# Fitting a minibinder to a DUF5672 protein

The surface this binder covers, on a DUF5672 domain-containing protein from Bacteroidota, is an exposed β-strand surrounded by phenylalanines, with charged residues toward one end. The 92-residue minibinder lays its own strand alongside it and adds contacts from two helices and a loop.

Target sequence: MFFIFGINRKPIGKESRKIYRNGSEVNAIITIYRTYFELFFIPLIPLGKKYSIFIPHSDEYFEQNYFSKMPEDLLEICRDVGRKY

Starting binder: DALMILFKLVEEAKTEVSKNFGVEDQKPLGAMWKDKDGNTILSVIVMDKDNIVHMAVRATLDKDDNILSKTPSYGPGVKLDTPKERIDFLQN

Backbone model:
């Protein structure tokens, strides 16, 4: 049986914020995405907003996904930034 | 269980394309089927908004969903505009 699905991701916003990390104030770049699901190329189902955060100072990149790779404190910052989108 | 592994491979490929190639607008695909020996084949591609493939992953699972092989490939630059082209690429 052949099975195929897609999870399309479109950036809808990008924000720069100063955050505290390891006792220092550093710059972070937050990207807000809308995500869409398709199955056998049939119409997209909206899956909602997702986030990524890049911290140039320490060259750290975290991405929200179902497997929880983003630290919770960073995710809360992303959610706060993402409220207006 | 094989579907969970496929989903993880898709998510990992998405993150890798974002981190290593700076591609934020993404159209990833994951596909799954059985080969003639009963092994499960998993195939993943990550395309950008212009349908250009940046990464592919092929994995083979045994009947108990143990990973027999997992092979990533990067940046073939192929443009896959139709569902048929995408299926053909995923299966080859």
């Amino acid at each position: 049986m052949f099975f195929i699905f897609g999870i399309n991701r479109k950036p809808i916003g990008k924000e720069s914020r100063k955050i505290y990390r390891n006792g220092s104030e550093v710059n972070a770049i937050i990207t807000i995405y809308r995500t869409y699901f398709e199955l056998f190329f049939i119409p997209l189902i909206p899956l909602g907003k997702k986030y990524s955060i890049f911290i140039p100072h320490s060259d750290e990149y975290f991405e929200q996904n179902y497997f929880s790779k983003m630290p919770e404190d960073l995710l809360e910052i992303c959610r706060d930034v993402g409220r207006k989108y | 269980d094989a579907l969970m592994i496929l989903f993880k491979l898709v998510e990992e490929a998405k993150t890798e394309v974002s981190k290593n190639f700076g591609v934020e607008d993404q159209k990833p695909l994951g596909a799954m089927w059985k080969d003639k020996d009963g092994n499960t084949i998993l195939s993943v591609i990550v395309m950008d908004k212009d349908n250009i493939v940046h990464m592919a992953v092929r994995a083979t699972l045994d009947k108990d969903d143990n990973i027999l092989s997992k092979t990533p490939s990067y940046g073939p630059g192929v443009k896959l505009d139709t569902p048929k082209e995408r299926i053909d690429f995923l299966q080859n």

Every complex here is computed, so structures and binding outcomes are predictions rather than measurements. Each mutant makes substitutions in the current lead, the best binder so far, and is compared with it.

## The paired strand and first helix

Q: Binder Thr15 hydrogen-bonds to target Glu63, Lys27 touches target Asn8, and Gly30 pairs with target Phe5's backbone. What does Thr15Trp + Lys27Ser + Gly30Leu do?

A: It ranks far worse. No reliable binding arrangement emerges, perhaps because the added bulk crowds the interface.

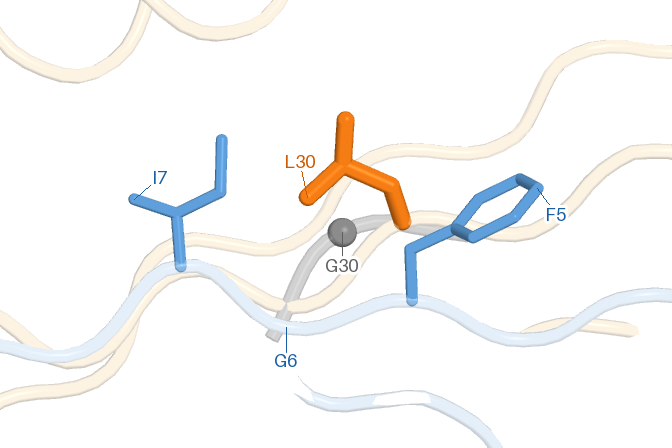
Gly30Leu, with the old residue gray, the new one orange, and target Phe5, Gly6 and Ile7 blue. Only one of the repeated predictions is pictured each time, with dashes for its possible hydrogen bonds; the text counts only contacts that most of the models share.

Q: Binder Lys14 only grazes target Ile7 and Glu63. How does Lys14Gln fare?

A: It ranks better and becomes the current lead. Gln14 brushes target Ile7 and Arg9, while binder Glu11 gains hydrogen bonds to the backbone of target Tyr66 and Phe67. Removing a positive charge near target Arg9 may help the helix settle.

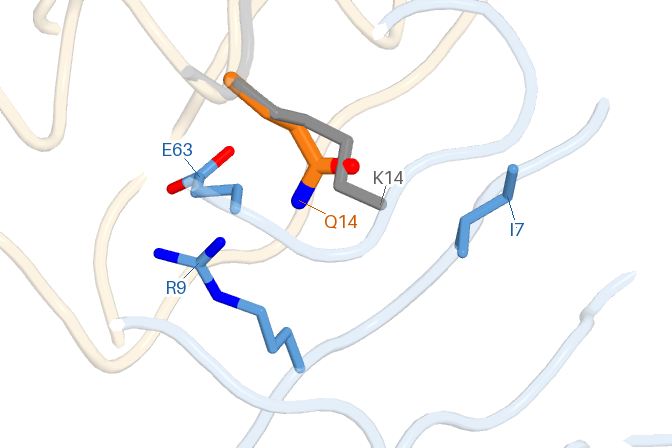
Lys14Gln beside target Ile7, Arg9 and Glu63.

Q: Binder Leu3 rests on target Phe3, while Val10 and Gly30 meet target Phe5. What about Leu3Tyr + Val10Leu + Gly30Ile?

A: This mutant is predicted to bind worse. Ile30 packs against target Phe5, but Tyr3 and Leu10 make only glancing contact, and binder Pro28 loses its backbone bond to target Ile7. Larger side chains may wedge the partners apart.

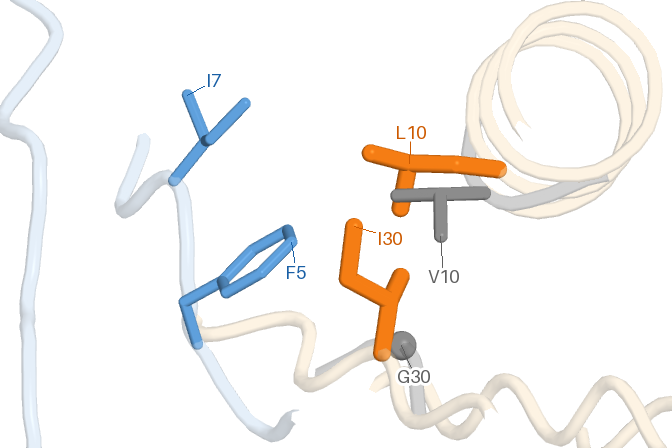
Gly30Ile and Val10Leu with target Phe5 and Ile7.

Q: Binder Glu11 bonds to the backbone of target Tyr66 and Phe67, Gly30 pairs with target Phe5, and Trp33 covers target Phe2. What follows from Glu11Arg + Gly30Arg + Trp33Leu?

A: The set is predicted to be very damaging, leaving no dependable pose. Arginine cannot accept hydrogen bonds as glutamate does, and may not fit at position 30.

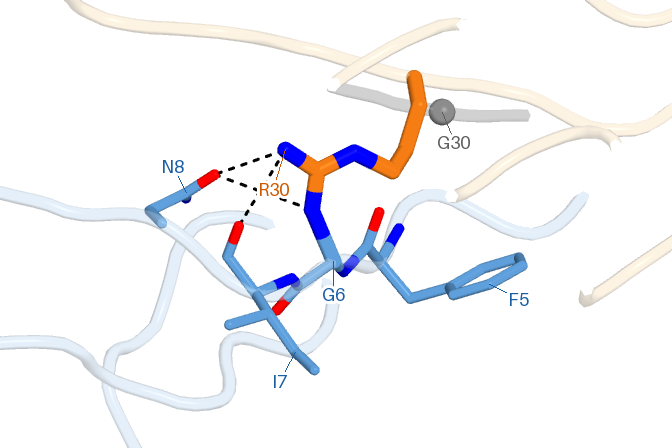
Gly30Arg along target Phe5 to Asn8.

## The loop and its neighbors

Q: Binder Leu6 touches target Phe5, Gln14 skims target Arg9, and Glu24 forms a salt bridge with target Lys14. Where does Leu6Met + Gln14Arg + Glu24Thr land?

A: It is far inferior by the score, and its placement is uncertain. Adding a base and removing an acid plausibly suits this positive patch poorly.

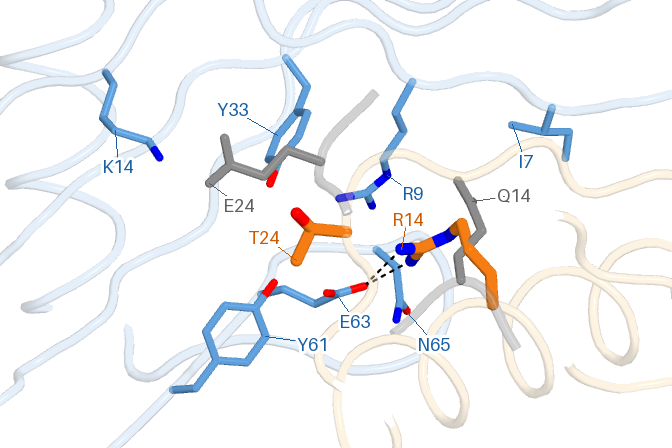
Glu24Thr and Gln14Arg with target residues including Arg9, Lys14 and Glu63.

Q: Binder Glu24 holds that salt bridge, Lys27 meets target Asn8, and Ile45 has no lasting target contact. What does Glu24Asp + Lys27Arg + Ile45Val change?

A: It is predicted to be harmless, and the current lead stays. Asp24 keeps the bridge and hydrogen-bonds to target Tyr33 instead of Thr31, while Arg27 still meets target Asn8. Conserved charges probably explain the tie.

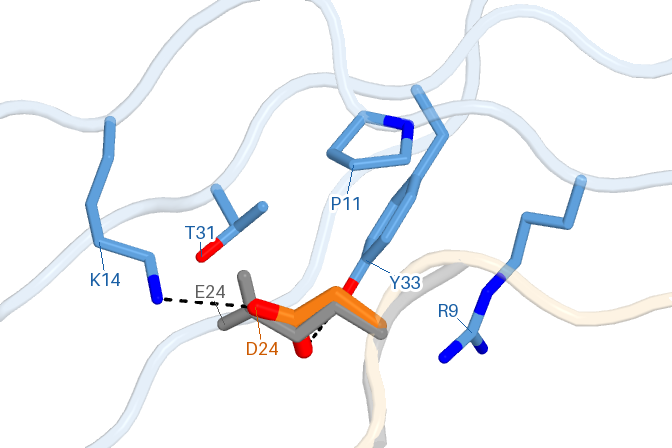
Glu24Asp among target Arg9, Pro11, Lys14, Thr31 and Tyr33.

Q: Binder Lys8 lies against target Phe67, Gln14 brushes target Ile7, and Ser18 hydrogen-bonds to target Arg9 and Glu63. How about Lys8Ile + Gln14Glu + Ser18Glu?

A: It ranks far worse, with no trustworthy complex. The new acids may be repelled by target Glu63.

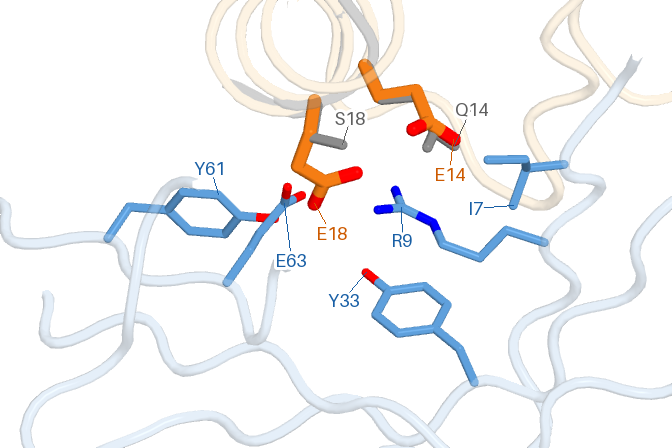
Ser18Glu and Gln14Glu overlaid on the current lead's pose, near target Arg9, Tyr61 and Glu63.

## Around the target's phenylalanines

Q: Binder Leu6 touches target Phe5, Met32 pairs with target Phe3, and Gln91 meets target Phe2. What comes of Leu6Ile + Met32Gly + Gln91Met?

A: Predicted binding is far worse. Those contacts survive and Ile6 also reaches target Phe3, though binder Ile87 leaves target Phe2. The contacts hardly explain so large a drop, but glycine may destabilize the strand.

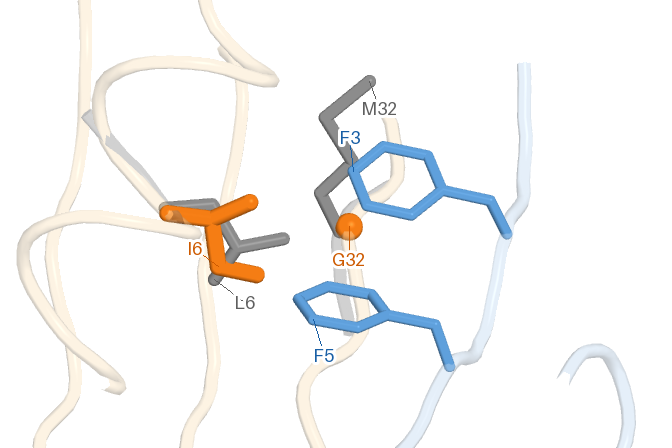
Met32Gly and Leu6Ile with target Phe3 and Phe5.

Q: Binder Lys8 and Glu11 engage target Phe67, and Lys19 leans on target Tyr61. How does Lys8Thr + Glu11Arg + Lys19Met do?

A: It is predicted to be very harmful. The binder shifts, all three positions disengage, and its Met4 and Phe7 lose target Phe67. The helix seems to lose its hold on that target loop.

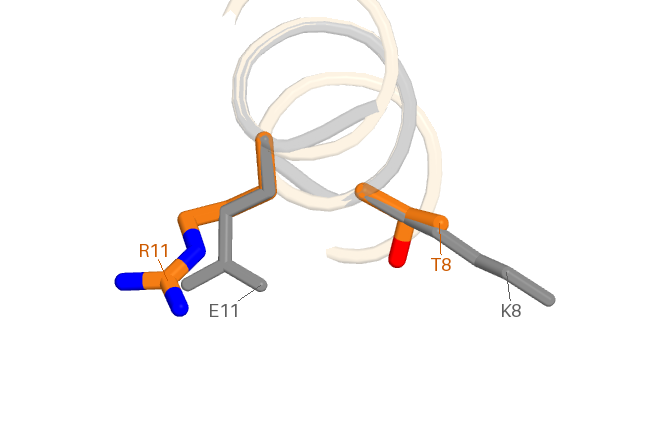
Glu11Arg and Lys8Thr, with the current lead overlaid on the mutant's pose.

Q: Binder Leu6, Pro28 and Trp33 contact target Phe5, Ile7 and Phe2, respectively. What happens with Leu6Ala + Pro28Ser + Trp33Tyr?

A: It ranks about level and is not kept. Each position retains its partner, and Ser28 adds a hydrogen bond to target Asn8. Bonds lost by binder Ser18 and Glu24 may offset the gain.

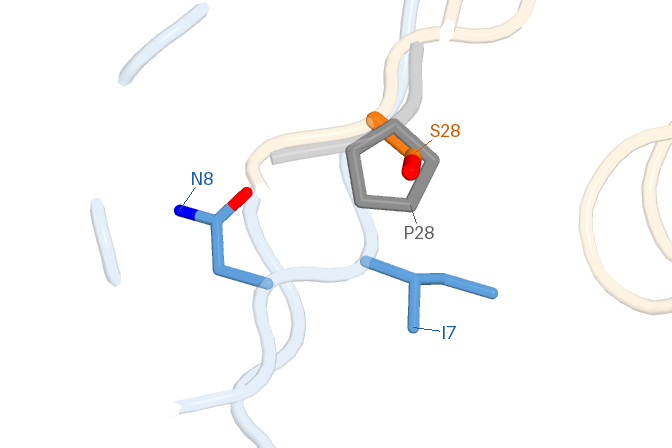
Pro28Ser beside target Ile7 and Asn8.

Q: Binder Leu6 and Gln91 touch target Phe5 and Phe2, while Glu11 bonds to target Tyr66 and Phe67. What about Leu6Phe + Glu11Leu + Gln91Arg?

A: By the score it is far inferior, and no convincing pose forms. Branched leucine may fit the target loop poorly, or the new ring may crowd target Phe5.

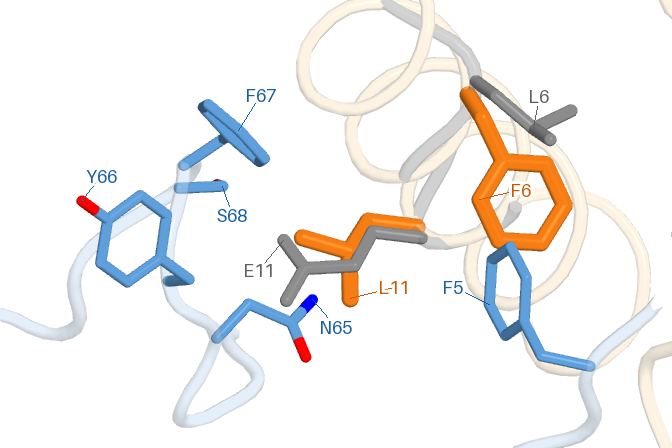
Glu11Leu and Leu6Phe overlaid on the current lead's pose, with target Phe5 and Asn65 to Ser68.

## From the first helix into the loop

Q: Binder Glu16 has no stable target contact, Glu24 bridges to target Lys14, and Pro28 sits against target Ile7. How does Glu16Tyr + Glu24Asp + Pro28Gly fare?

A: It is predicted to be advantageous and becomes the current lead. Asp24 keeps the bridge, Gly28 keeps its backbone bond, and Tyr16 stays off the target. Binder Gln14 now packs against target Ile7 and bonds to its backbone. Removing proline may allow this, though no mutant isolates that substitution.

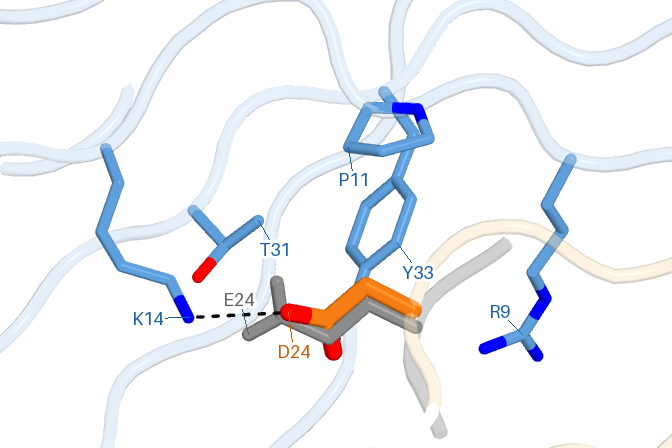
Glu24Asp with target Arg9, Pro11, Lys14, Thr31 and Tyr33.

Q: Binder Glu11 bonds to target Tyr66 and Phe67, Asp24 pairs with target Lys14, and Pro83 touches target Phe41. What does Glu11Met + Asp24Leu + Pro83Val do?

A: It is predicted to be tolerated, without replacing the current lead. Met11 nestles against target Ile7, Asn65 and Phe67, Leu24 against target Pro11, and Val83 against target Phe41. Nonpolar packing may compensate for the lost polar bonds.

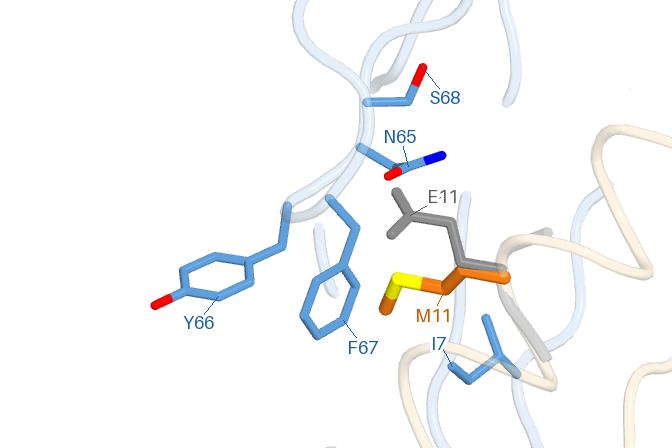
Glu11Met with target Ile7 and Asn65 to Ser68.

Q: Binder Leu3 meets target Phe3, Gln14 bonds to target Ile7, and Ser18 now only skims the patch around target Tyr61. Where does Leu3Ile + Gln14Asp + Ser18Tyr rank?

A: It ranks worse. Tyr18 reaches target Tyr61, but Ile3 and Asp14 lose contact. Aspartate is shorter than glutamine and lacks its hydrogen-bond donor, which probably contributes.

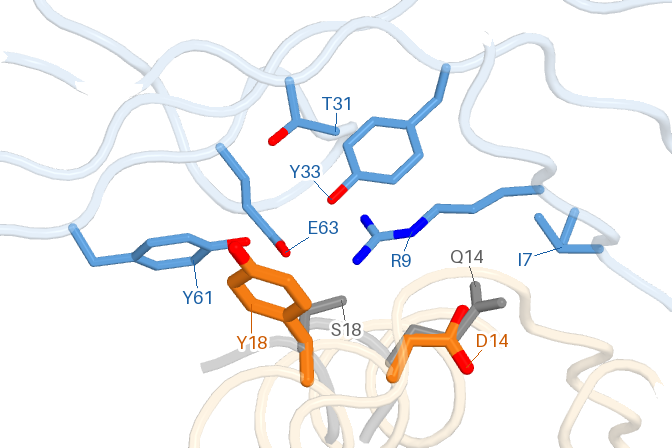
Ser18Tyr and Gln14Asp with target residues including Ile7, Arg9 and Tyr61.

Q: Binder Ser18 grazes that same patch, Tyr74 has no steady target partner, and Arg86 brushes target Phe41. What follows from Ser18Ala + Tyr74Phe + Arg86Lys?

A: This mutant is predicted to bind better and becomes the current lead. Lys86 lies against target Phe41, Ala18 stays in light contact, and Phe74 remains off the target. Lysine's packing and alanine's preference for helices could both help.

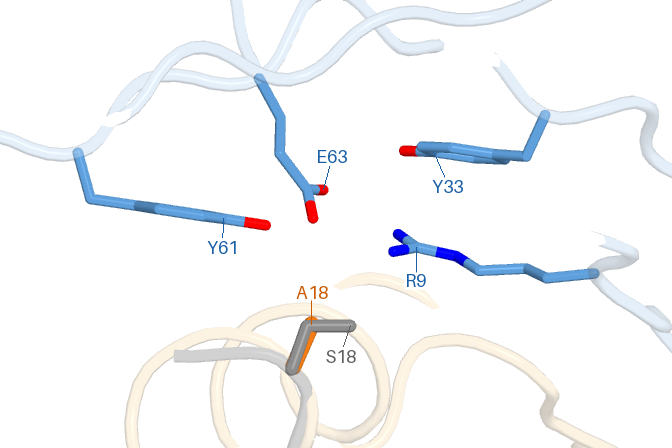
Ser18Ala near target Arg9, Tyr33, Tyr61 and Glu63.

## The strand and its flanking helices

Q: Binder Gly30 pairs with target Phe5, Lys34 skims target Met1, and Ile87 touches target Phe2 and Phe41. How about Gly30Ile + Lys34Arg + Ile87Tyr?

A: It is inferior by the score. Ile30 gains packing with target Phe5 and Tyr87 switches to target Ile4, but binder Leu3 and Val10 lose their packing. Isoleucine may again be displacing the first helix.

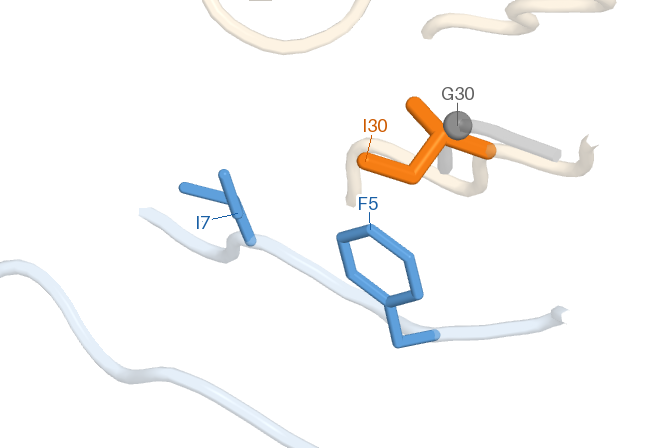
Gly30Ile beside target Phe5 and Ile7.

Q: Binder Val10 contacts target Phe5 and Ile7, Ala18 grazes target Tyr61, and Ala31 tucks against target Phe2 and Ile4. What does Val10Met + Ala18Leu + Ala31Gly bring?

A: It ranks far worse. Met10 keeps its partners and Leu18 meets target Tyr61, but Gly31 makes little contact, and binder Ile87 and Leu90 lose target Phe2 and Ile4. Alanine's methyl group may hold this hydrophobic cluster together.

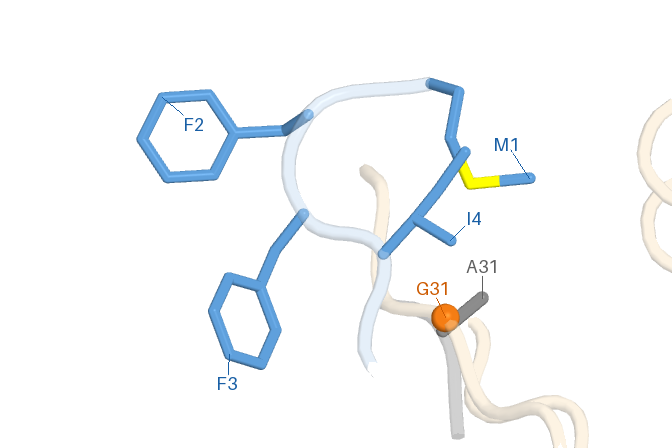
Ala31Gly along target Met1 to Ile4.

## What this target wants

The best design carries Lys14Gln + Glu16Tyr + Ser18Ala + Glu24Asp + Pro28Gly + Tyr74Phe + Arg86Lys. It ranks far better than the start, and its interface is modeled with confidence.

Final binder: DALMILFKLVEEAQTYVAKNFGVDDQKGLGAMWKDKDGNTILSVIVMDKDNIVHMAVRATLDKDDNILSKTPSFGPGVKLDTPKEKIDFLQN

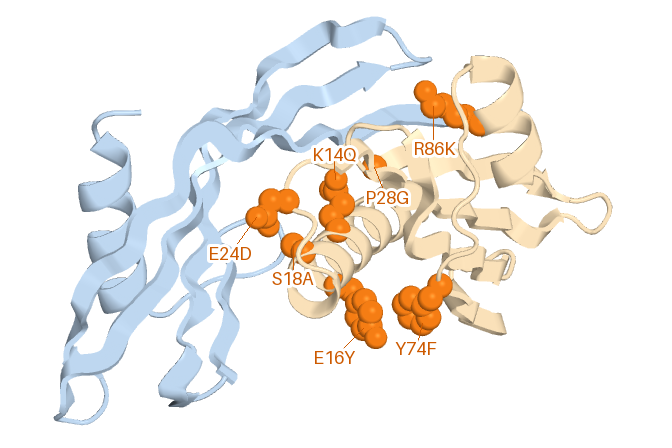
The final complex, with the target pale blue, the binder pale orange, and side chains that differ from the start as orange spheres.

The predictions favor a binder strand whose positions 26, 28, 30 and 32 pair with the backbone of target Arg9, Ile7, Phe5 and Phe3. Glycine suits 28 and 30, whereas 31 and 32 appear to need side chains. Around this strand, binder Leu3, Met4, Phe7, Val10, Ile87, Leu90 and an aromatic residue at 33 cover the target's hydrophobic surface.

On the binder's polar side, the predictions favor neutral glutamine at 14 and a small residue at 18. Glu11 supplies hydrogen bonds and an acid at 24 supplies a salt bridge, although methionine and leucine, respectively, are tolerated.

They argue against bulk at binder positions 18 and 30, charge at 14, arginine at 11, and glycine at 31 or 32. Only Lys14Gln is tested alone, so the other preferences are inferred from combined substitutions.